# Side chains at an antibody interface with molybdopterin-guanine dinucleotide biosynthesis protein B

The target is molybdopterin-guanine dinucleotide biosynthesis protein B from Euryarchaeota: MKVIAVVGTKKTGKTTLVEALVRSLAKHGKVGTVKNMVDHPVDRGDTRRHFDAGADVVIGLGEARLLVRRDRGDLESALAELEREGMDYAVVEGFKNSSLFKIVMADIEVSNMVRRVRLPEVDEDLVAELAEMVRGMEDYKTAG

The starting antibody Fv, numbered sequentially along each chain, is: VH: QVQLQESGPGLVKPSETLSLTCTVSGFSYTKYYDHWVRQAPGKGLEWLGVIDYDGRTDYNTPFTSRLTISVDTSKNQFSLKLSSVTAADTAVYYCARLSPGHRAHWGQGTLVTVSS VL: EIVLTQSPDFQSVTPKEKVTITCRASQSVYLNLHWYQQKPDQSPKLLIKHAFARASGIPSRFSGSGSGTDFTLTINSLEAEDAATYYCQQILSTPHTFGQGTKLEIK

Predicted structure:
């Protein structure tokens, strides 16, 4: 499974690039995502009320399957789950302090930066080039 | 068709300022990076510096005190000024414009000789 | 500064042979490496971008591989027009340094 992170600060266009990259990679294989949601609520509907009441696992069946677990796990466990599900690619939004290779959308210093991109530069040609880079990456090795 | 053309004096005296202009035509992208590269006779390529579409510059370490790269967007031109030149600055000077998707367009190069 | 070291500096080759040129970076540039071809009295021409992707109009006999610090340009079946000097360039961070070049001549 090839893994790439998109990192930056608030409103630098991370979600815009993640969406474009997912759309491009999906032409070539199965794509999973992981998002750092530290300050975001999981859900505001009835499934949230079930969770707040103490449910350890909540399943919603609608247009798609929603799964919420009280045990959030970590980045490595999320990537291992995506690999187990047969994803060819994982696009991670956030986790700037991780050891993942990163596309950086802000004027910040991070480890394992492979490209710095500014939102106005994002177009079809750039996204295609980034997707080609991801497809050429070595497979990510999970710790166990 | 995108074209880049270097222009400026082919002969510069030692201690003076080398000044070159690159004129760009046929370019359709709004976001680009403008580079200068030089090549001394019989030697390899040497990256000099870049200016981006926001006017930010970065220069190769040996040139930080002598090199200025600027852009004139109204004329679709960018320029190089290298002060206090010596014979070691004799080279073919290339301009290049790169898009964020790394489409590269190079000028034909211009020889600048530094001699008394 | 990231130093790029090419090998060999010079190679005399016979047409239709396979040619391999290497580029080693002093630190990881990941996939941020370009290959250029320069013929005598001409400007550099981009051959390979991001270590492996052929630039537009480049023949399929040219290929690139590698990542991190070790990169290879391969010409599968050399043609006479491929006699040139080849440069690698890293584009991860400024200064965007070039390798010293590899000159290919036809025997």
């Amino acid at each position: 499974m090839k893994v790439i992170a998109v990192v930056g600060t608030k409103k630098t266009g991370k979600t815009t690039l993640v969406e474009a990259l997912v759309r491009s990679l999906a032409k070539h294989g199965k794509v999973g995502t992981v998002k750092n949601m530290v300050d975001h609520p999981v859900d505001r509907g009835d499934t949230r009320r079930h969770f707040d009441a103490g449910a350890d696992v909540v399943i919603g069946l609608g247009e798609a399957r929603l799964l919420v677990r009280r045990d959030r796990g970590d980045l490595e466990s999320a990537l291992a789950e995506l690999e187990r599900e047969g994803m060819d690619y994982a696009v991670v939004e956030g986790f700037k302090n991780s050891s993942l290779f990163k596309i950086v959308m802000a004027d910040i210093e991070v480890s394992n930066m492979v490209r710095r991109v500014r939102l106005p530069e994002v177009d079809e040609d750039l996204v295609a080039e980034l997707a080609e880079m991801v497809r050429g990456m070595e497979d990510y090795k999970t710790a166990g | 068709q995108v074209q880049l053309q270097e222009s400026g004096p082919g002969l510069v005296k030692p201690s003076e300022t080398l000044s070159l202009t690159c004129t760009v035509s046929g370019f359709s992208y709004t976001k680009y990076y403008d580079h200068w590269v030089r090549q001394a006779p019989g030697k390899g390529l040497e990256w000099l510096g870049v200016i981006d579409y926001d006017g930010r510059t970065d220069y190769n370490t040996p040139f930080t005190s002598r090199l200025t790269i600027s852009v004139d967007t109204s004329k679709n031109q960018f320029s190089l000024k290298l002060s206090s030149v010596t014979a070691a600055d004799t080279a073919v000077y290339y301009c290049a414009r790169l898009s964020p998707g790394h489409r590269a367009h190079w000028g034909q190069g211009t020889l600048v000789t530094v001699s008394s | 500064e990231i130093v790029l070291t090419q090998s060999p500096d010079f190679q005399s080759v016979t047409p239709k042979e396979k040619v391999t040129i290497t580029c080693r970076a002093s630190q990881s540039v990941y996939l941020n490496l370009h290959w250029y071809q320069q013929k005598p009295d001409q400007s550099p021409k981009l051959l390979i971008k991001h270590a492996f992707a052929r630039a537009s109009g480049i023949p399929s006999r040219f290929s690139g591989s590698g990542s991190g610090t070790d990169f290879t340009l391969t010409i599968n079946s050399l043609e006479a027009e491929d006699a040139a000097t080849y440069y690698c360039q890293q584009i991860l961070s400024t200064p965007h340094t070039f390798g010293q070049g590899t000159k290919l001549e036809i025997k």

All structures and effects described here are computed rather than measured, and real binding may differ.

## The first loop of each chain

Heavy K31 only grazes target P120. If heavy K31→F were the only difference from the starting design, would predicted binding remain the same?

Prediction: No, it would decrease. The variant has no reliable modelled position on the target, so contacts cannot explain the loss. A rigid aromatic ring may fit poorly at this edge. Lysine stays.

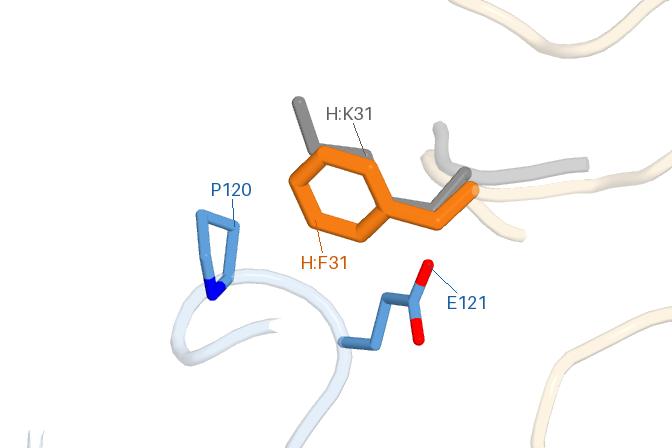
Heavy K31→F near target P120 and E121, with the old side chain gray, the new one orange and target residues blue. Dashes in these pictures mark polar contacts in a single prediction; only those that persist from model to model count as bonds in the text.

Light Y30 rests against target F101 and V114. In the model, does light Y30→M tighten or loosen the complex?

Prediction: It loosens the complex, and the binder's placement becomes uncertain. Methionine is hydrophobic, but may be too flexible to settle on this patch. It is not kept.

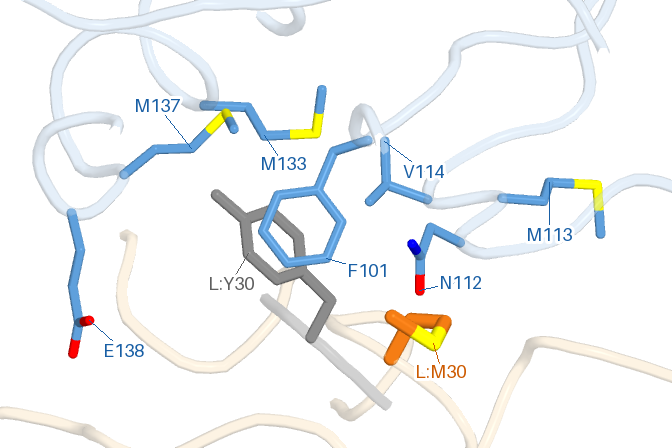
Light Y30→M, with target residues including F101, N112, M113 and V114.

## The second light loop

Light A53 hardly reaches target E132. What consequence is light A53→L expected to have for binding?

Prediction: Binding becomes stronger. Leucine lies against target E132, although heavy H102 loses a hydrogen bond to target R115. The longer side chain probably fills space beside the target helix. This variant becomes the best design so far.

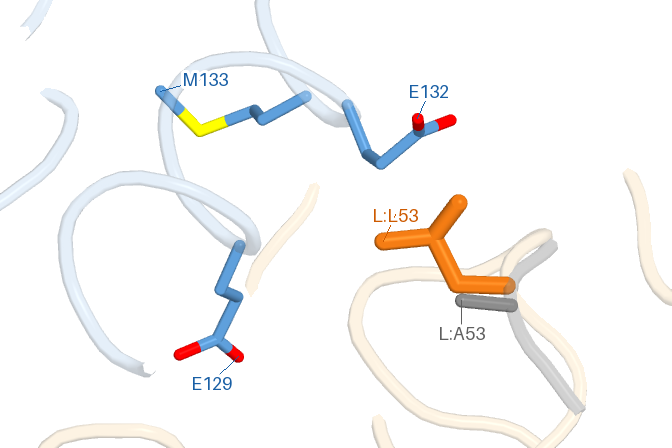
Light A53→L beside target E129, E132 and M133.

Next door, light F52 covers target M133 and G136. If light F52→W were the only change to the best design so far, would modelled binding hold steady?

Prediction: No, it would decrease. Tryptophan keeps both partners and adds target E132, so the contacts alone do not explain this. The larger ring may sit less comfortably on the helix. Phenylalanine stays.

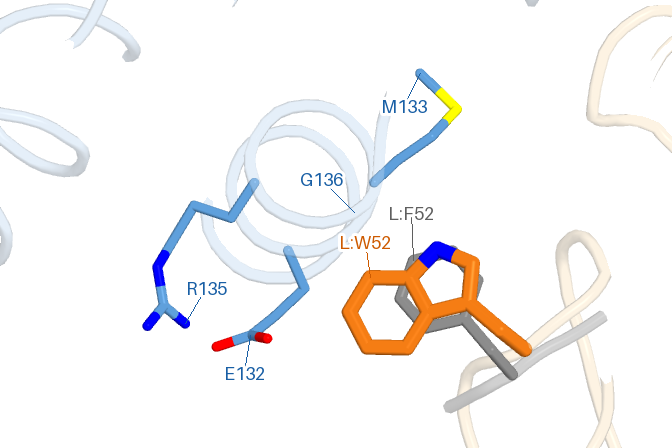
Light F52→W with target E132, M133, R135 and G136.

## The heavy loops and the charged surface

Heavy Y33, in the first heavy loop, leans on target E121 and hydrogen-bonds to it. Does heavy Y33→N tighten or loosen the computed complex?

Prediction: It loosens it greatly, leaving no dependable bound arrangement. Asparagine can form hydrogen bonds, but probably lacks the reach and broad face needed here. Tyrosine is retained.

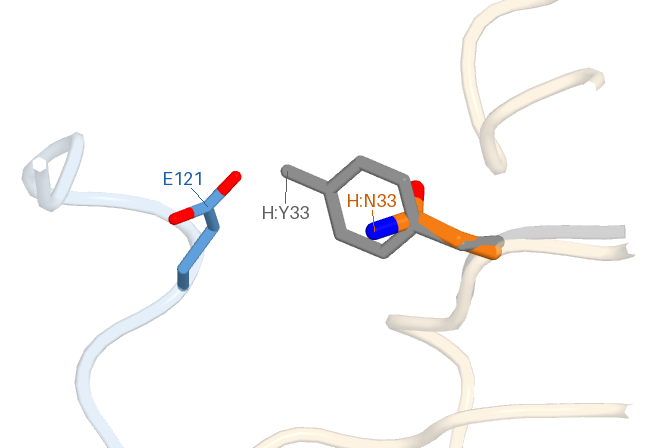
Heavy Y33→N near target E121.

In the third heavy loop, H102 hydrogen-bonds to target E129. What does heavy H102→F do to predicted binding?

Prediction: Binding is about unchanged. Phenylalanine gives up the hydrogen bond and lies against target R115, while light L31 gains contact with target V114. The new packing may offset the lost bond. The substitution is not carried forward.

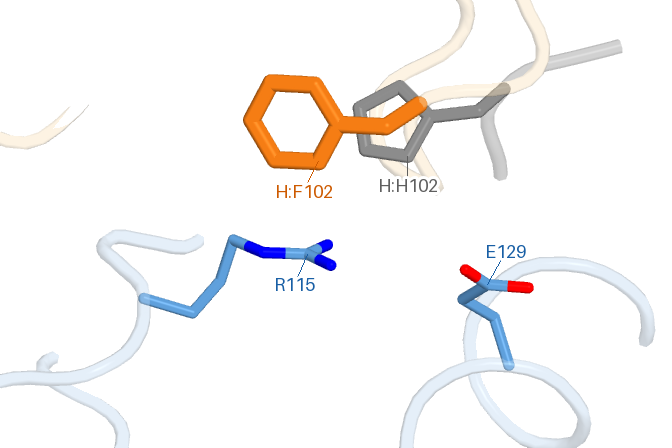
Heavy H102→F with target R115 and E129.

Consider the same histidine and its bond to target E129. If heavy H102→N were the only difference, would predicted binding remain the same?

Prediction: Yes, roughly. Asparagine preserves the hydrogen bond without a ring. Together, the two variants suggest that either polar contact or aromatic packing can serve here. Histidine stays.

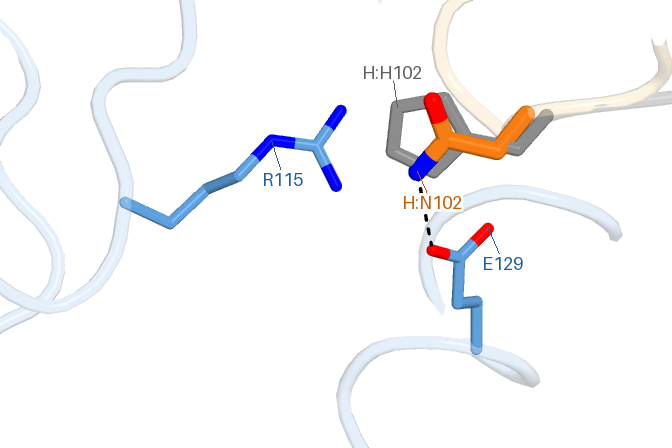
Heavy H102→N with target R115 and E129.

Heavy G101 skims target D125, L126 and E129, while light H50, in the second light loop, touches and hydrogen-bonds to E129. Do heavy G101→S and light H50→V together tighten or loosen the modelled complex?

Prediction: They tighten it. Serine presses against target D125, and valine makes no lasting target contact. Serine may fill a small gap, or removing histidine may ease crowding around target E129, but neither substitution can be credited alone. Both enter the best design so far.

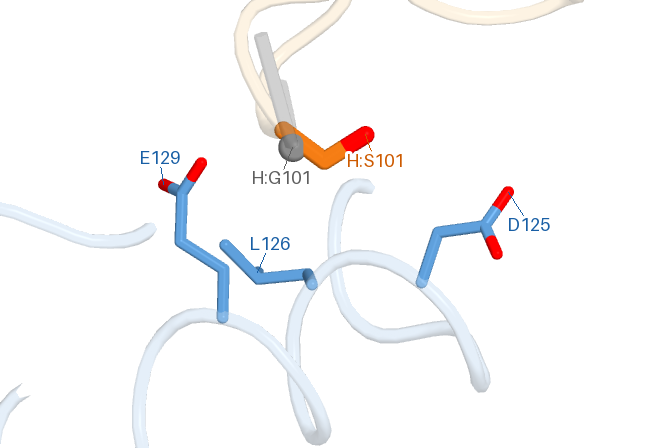
Heavy G101→S beside target D125, L126 and E129.

## The light chain's packing surface

In the best design so far, light Y30 contacts target F101, N112 and M113. What consequence does light Y30→V have for computed binding?

Prediction: Binding becomes stronger. Valine keeps those partners and adds target V114. Light L31 now reaches target F101, and light F52 reaches target M137. Since methionine fares worse, albeit in an earlier design, hydrophobicity alone seems insufficient. A compact, branched side chain may let its neighbours draw closer. Valine is carried forward.

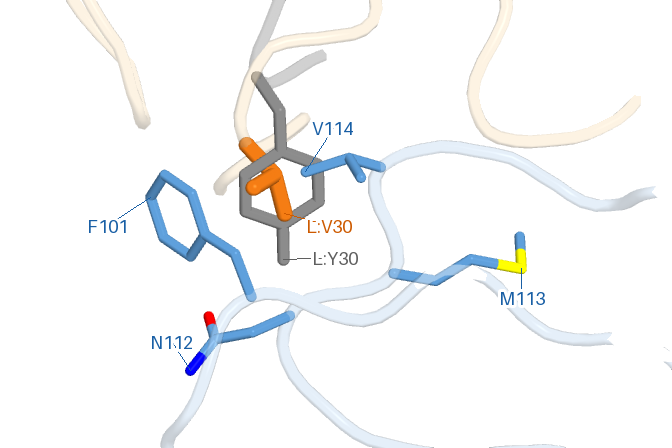
Light Y30→V with target F101, N112, M113 and V114.

Light L53 now lies against target E132 and M133. With light L53→S as the only difference, would binding be expected to stay the same?

Prediction: No, it would decrease. Serine hydrogen-bonds to target E132 but gives up leucine's packing. Contacts shift elsewhere too: for example, light N32 gains a hydrogen bond to the backbone of target V114, and light V30 loses target N112. As leucine outperforms both alanine and serine, nonpolar bulk probably matters here. Leucine stays.

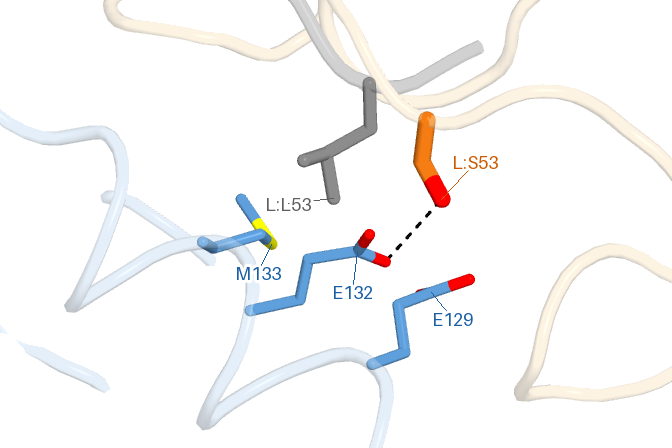
Light L53→S beside target E129, E132 and M133.

## Around target R118 and E121

Heavy K31 now rests on target P120 and E121. In the model, does heavy K31→A tighten or loosen the complex?

Prediction: Neither, to any clear degree. Alanine still touches target E121 but not P120, and light F52 loses target M137. Lysine's charge and length seem dispensable, so the earlier trouble with phenylalanine more likely comes from its ring. Lysine is kept.

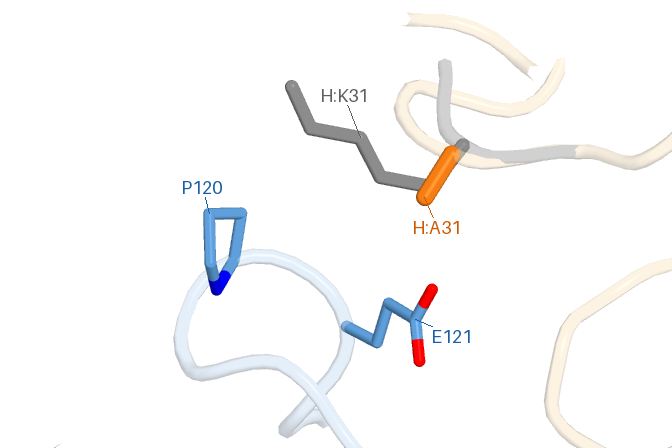
Heavy K31→A near target P120 and E121.

Heavy D54, in the second heavy loop, forms a salt bridge with target R118. What effect does heavy D54→T have on predicted binding?

Prediction: Essentially none. Threonine only brushes the arginine. Heavy D52 also pairs with target R118, which may make a second negative charge unnecessary. Aspartate remains.

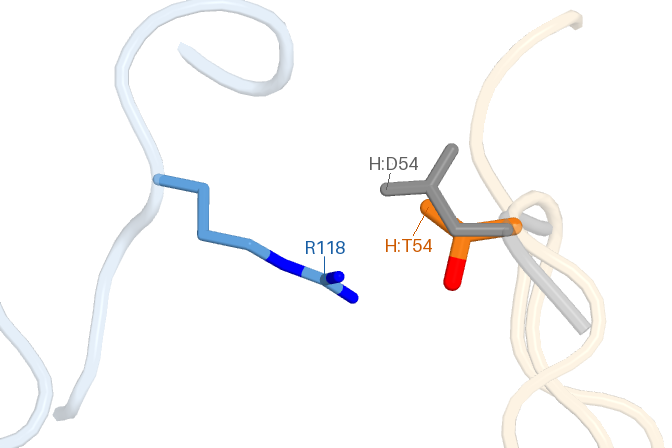
Heavy D54→T beside target R118.

## The first and third light loops

Light L92, in the third light loop, makes glancing contact with target M113. If light L92→I were the only change, would modelled binding remain the same?

Prediction: Yes, about the same. Isoleucine touches target M113 just as lightly, so the position is probably too peripheral for altered branching to matter. Leucine stays.

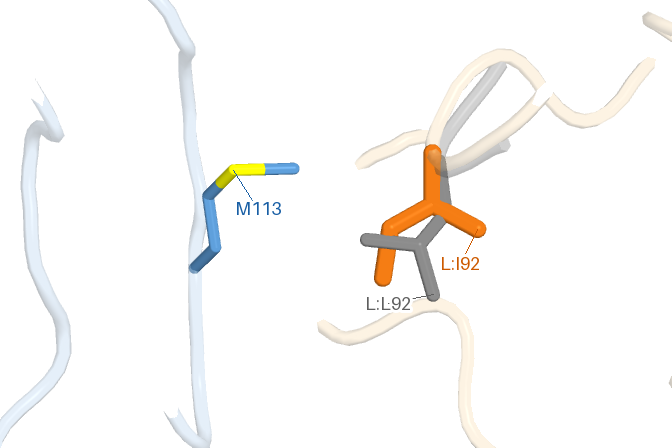
Light L92→I near target M113.

Light L31 sits among target F101, V114, M133 and M137. Does light L31→D tighten or loosen the computed complex?

Prediction: It loosens it greatly, and the binder can no longer be placed with confidence. Aspartate would probably have to shed water to enter this nonpolar patch, with no opposite charge to compensate. Leucine is retained.

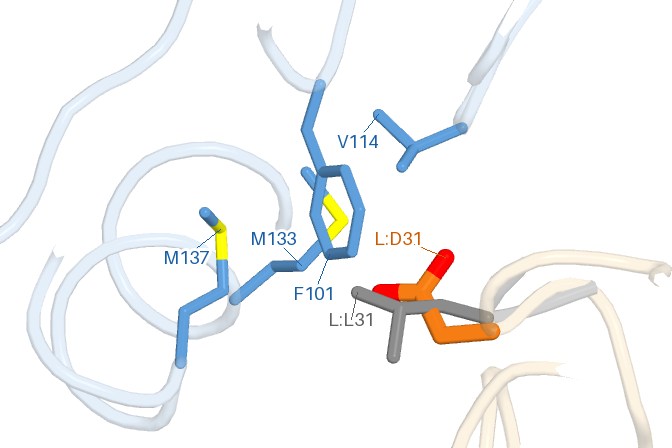
Light L31→D laid onto the earlier design's pose, with target F101, V114, M133 and M137.

## The second heavy loop

Heavy Y53 lies against target R118 and E121 and hydrogen-bonds to both. What consequence is heavy Y53→W expected to have for binding?

Prediction: Little or none. Tryptophan loses the hydrogen bonds but still covers both residues. Elsewhere, heavy H102 shifts its packing from target R115 to E129, light V50 meets target M133, and heavy K31 leaves target E121. An aromatic face may matter more here than the hydroxyl. Tyrosine stays.

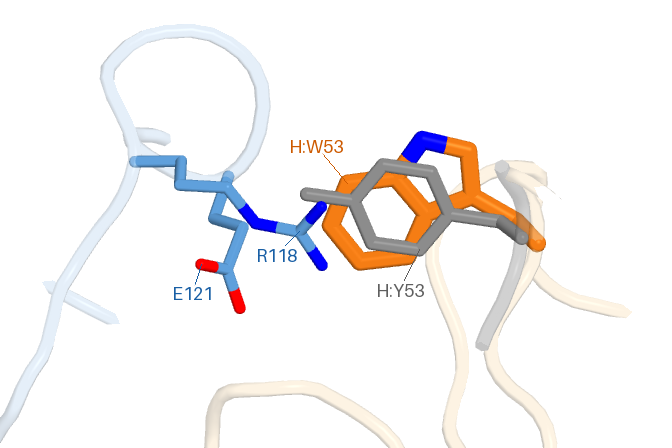
Heavy Y53→W with target R118 and E121.

## The whole interface

The best design overall carries heavy G101→S with light Y30→V, H50→V and A53→L, and is predicted to bind far better than the start.

Its sequence is: VH: QVQLQESGPGLVKPSETLSLTCTVSGFSYTKYYDHWVRQAPGKGLEWLGVIDYDGRTDYNTPFTSRLTISVDTSKNQFSLKLSSVTAADTAVYYCARLSPSHRAHWGQGTLVTVSS VL: EIVLTQSPDFQSVTPKEKVTITCRASQSVVLNLHWYQQKPDQSPKLLIKVAFLRASGIPSRFSGSGSGTDFTLTINSLEAEDAATYYCQQILSTPHTFGQGTKLEIK

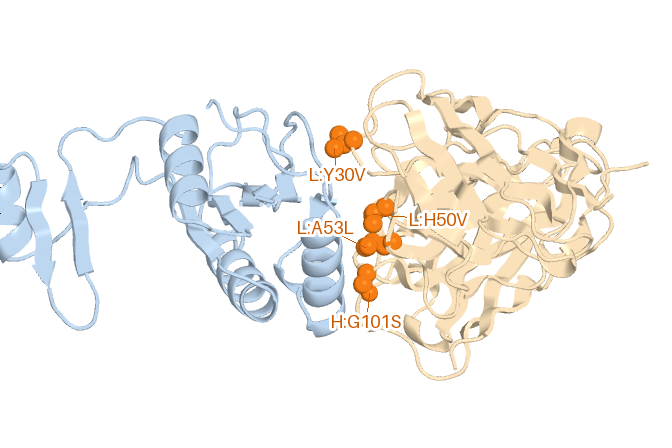
The final complex, with the target pale blue, the binder pale orange and side chains that differ from the start as orange spheres.

What does this target want from a binder? Over target F101, V114, M133 and M137, the predictions favor nonpolar side chains of well-matched size: compact valine at light 30, leucine at light 31 and 53, and phenylalanine at light 52.

On the charged surface, they favor tyrosine at heavy 33, reaching target R118 and E121. Serine at heavy 101 and valine at light 50 are favored as a pair. The model also keeps salt bridges from heavy D52 to target R118, heavy R103 to target D125 and light K49 to target E129, though no variant tests them. Heavy 53, 54 and 102 and light 92 tolerate the substitutions tried.

The predictions argue most strongly against putting a negative charge at light 31 or shortening heavy 33 to asparagine. They also disfavor phenylalanine at heavy 31, methionine at light 30, tryptophan at light 52 and small side chains at light 53.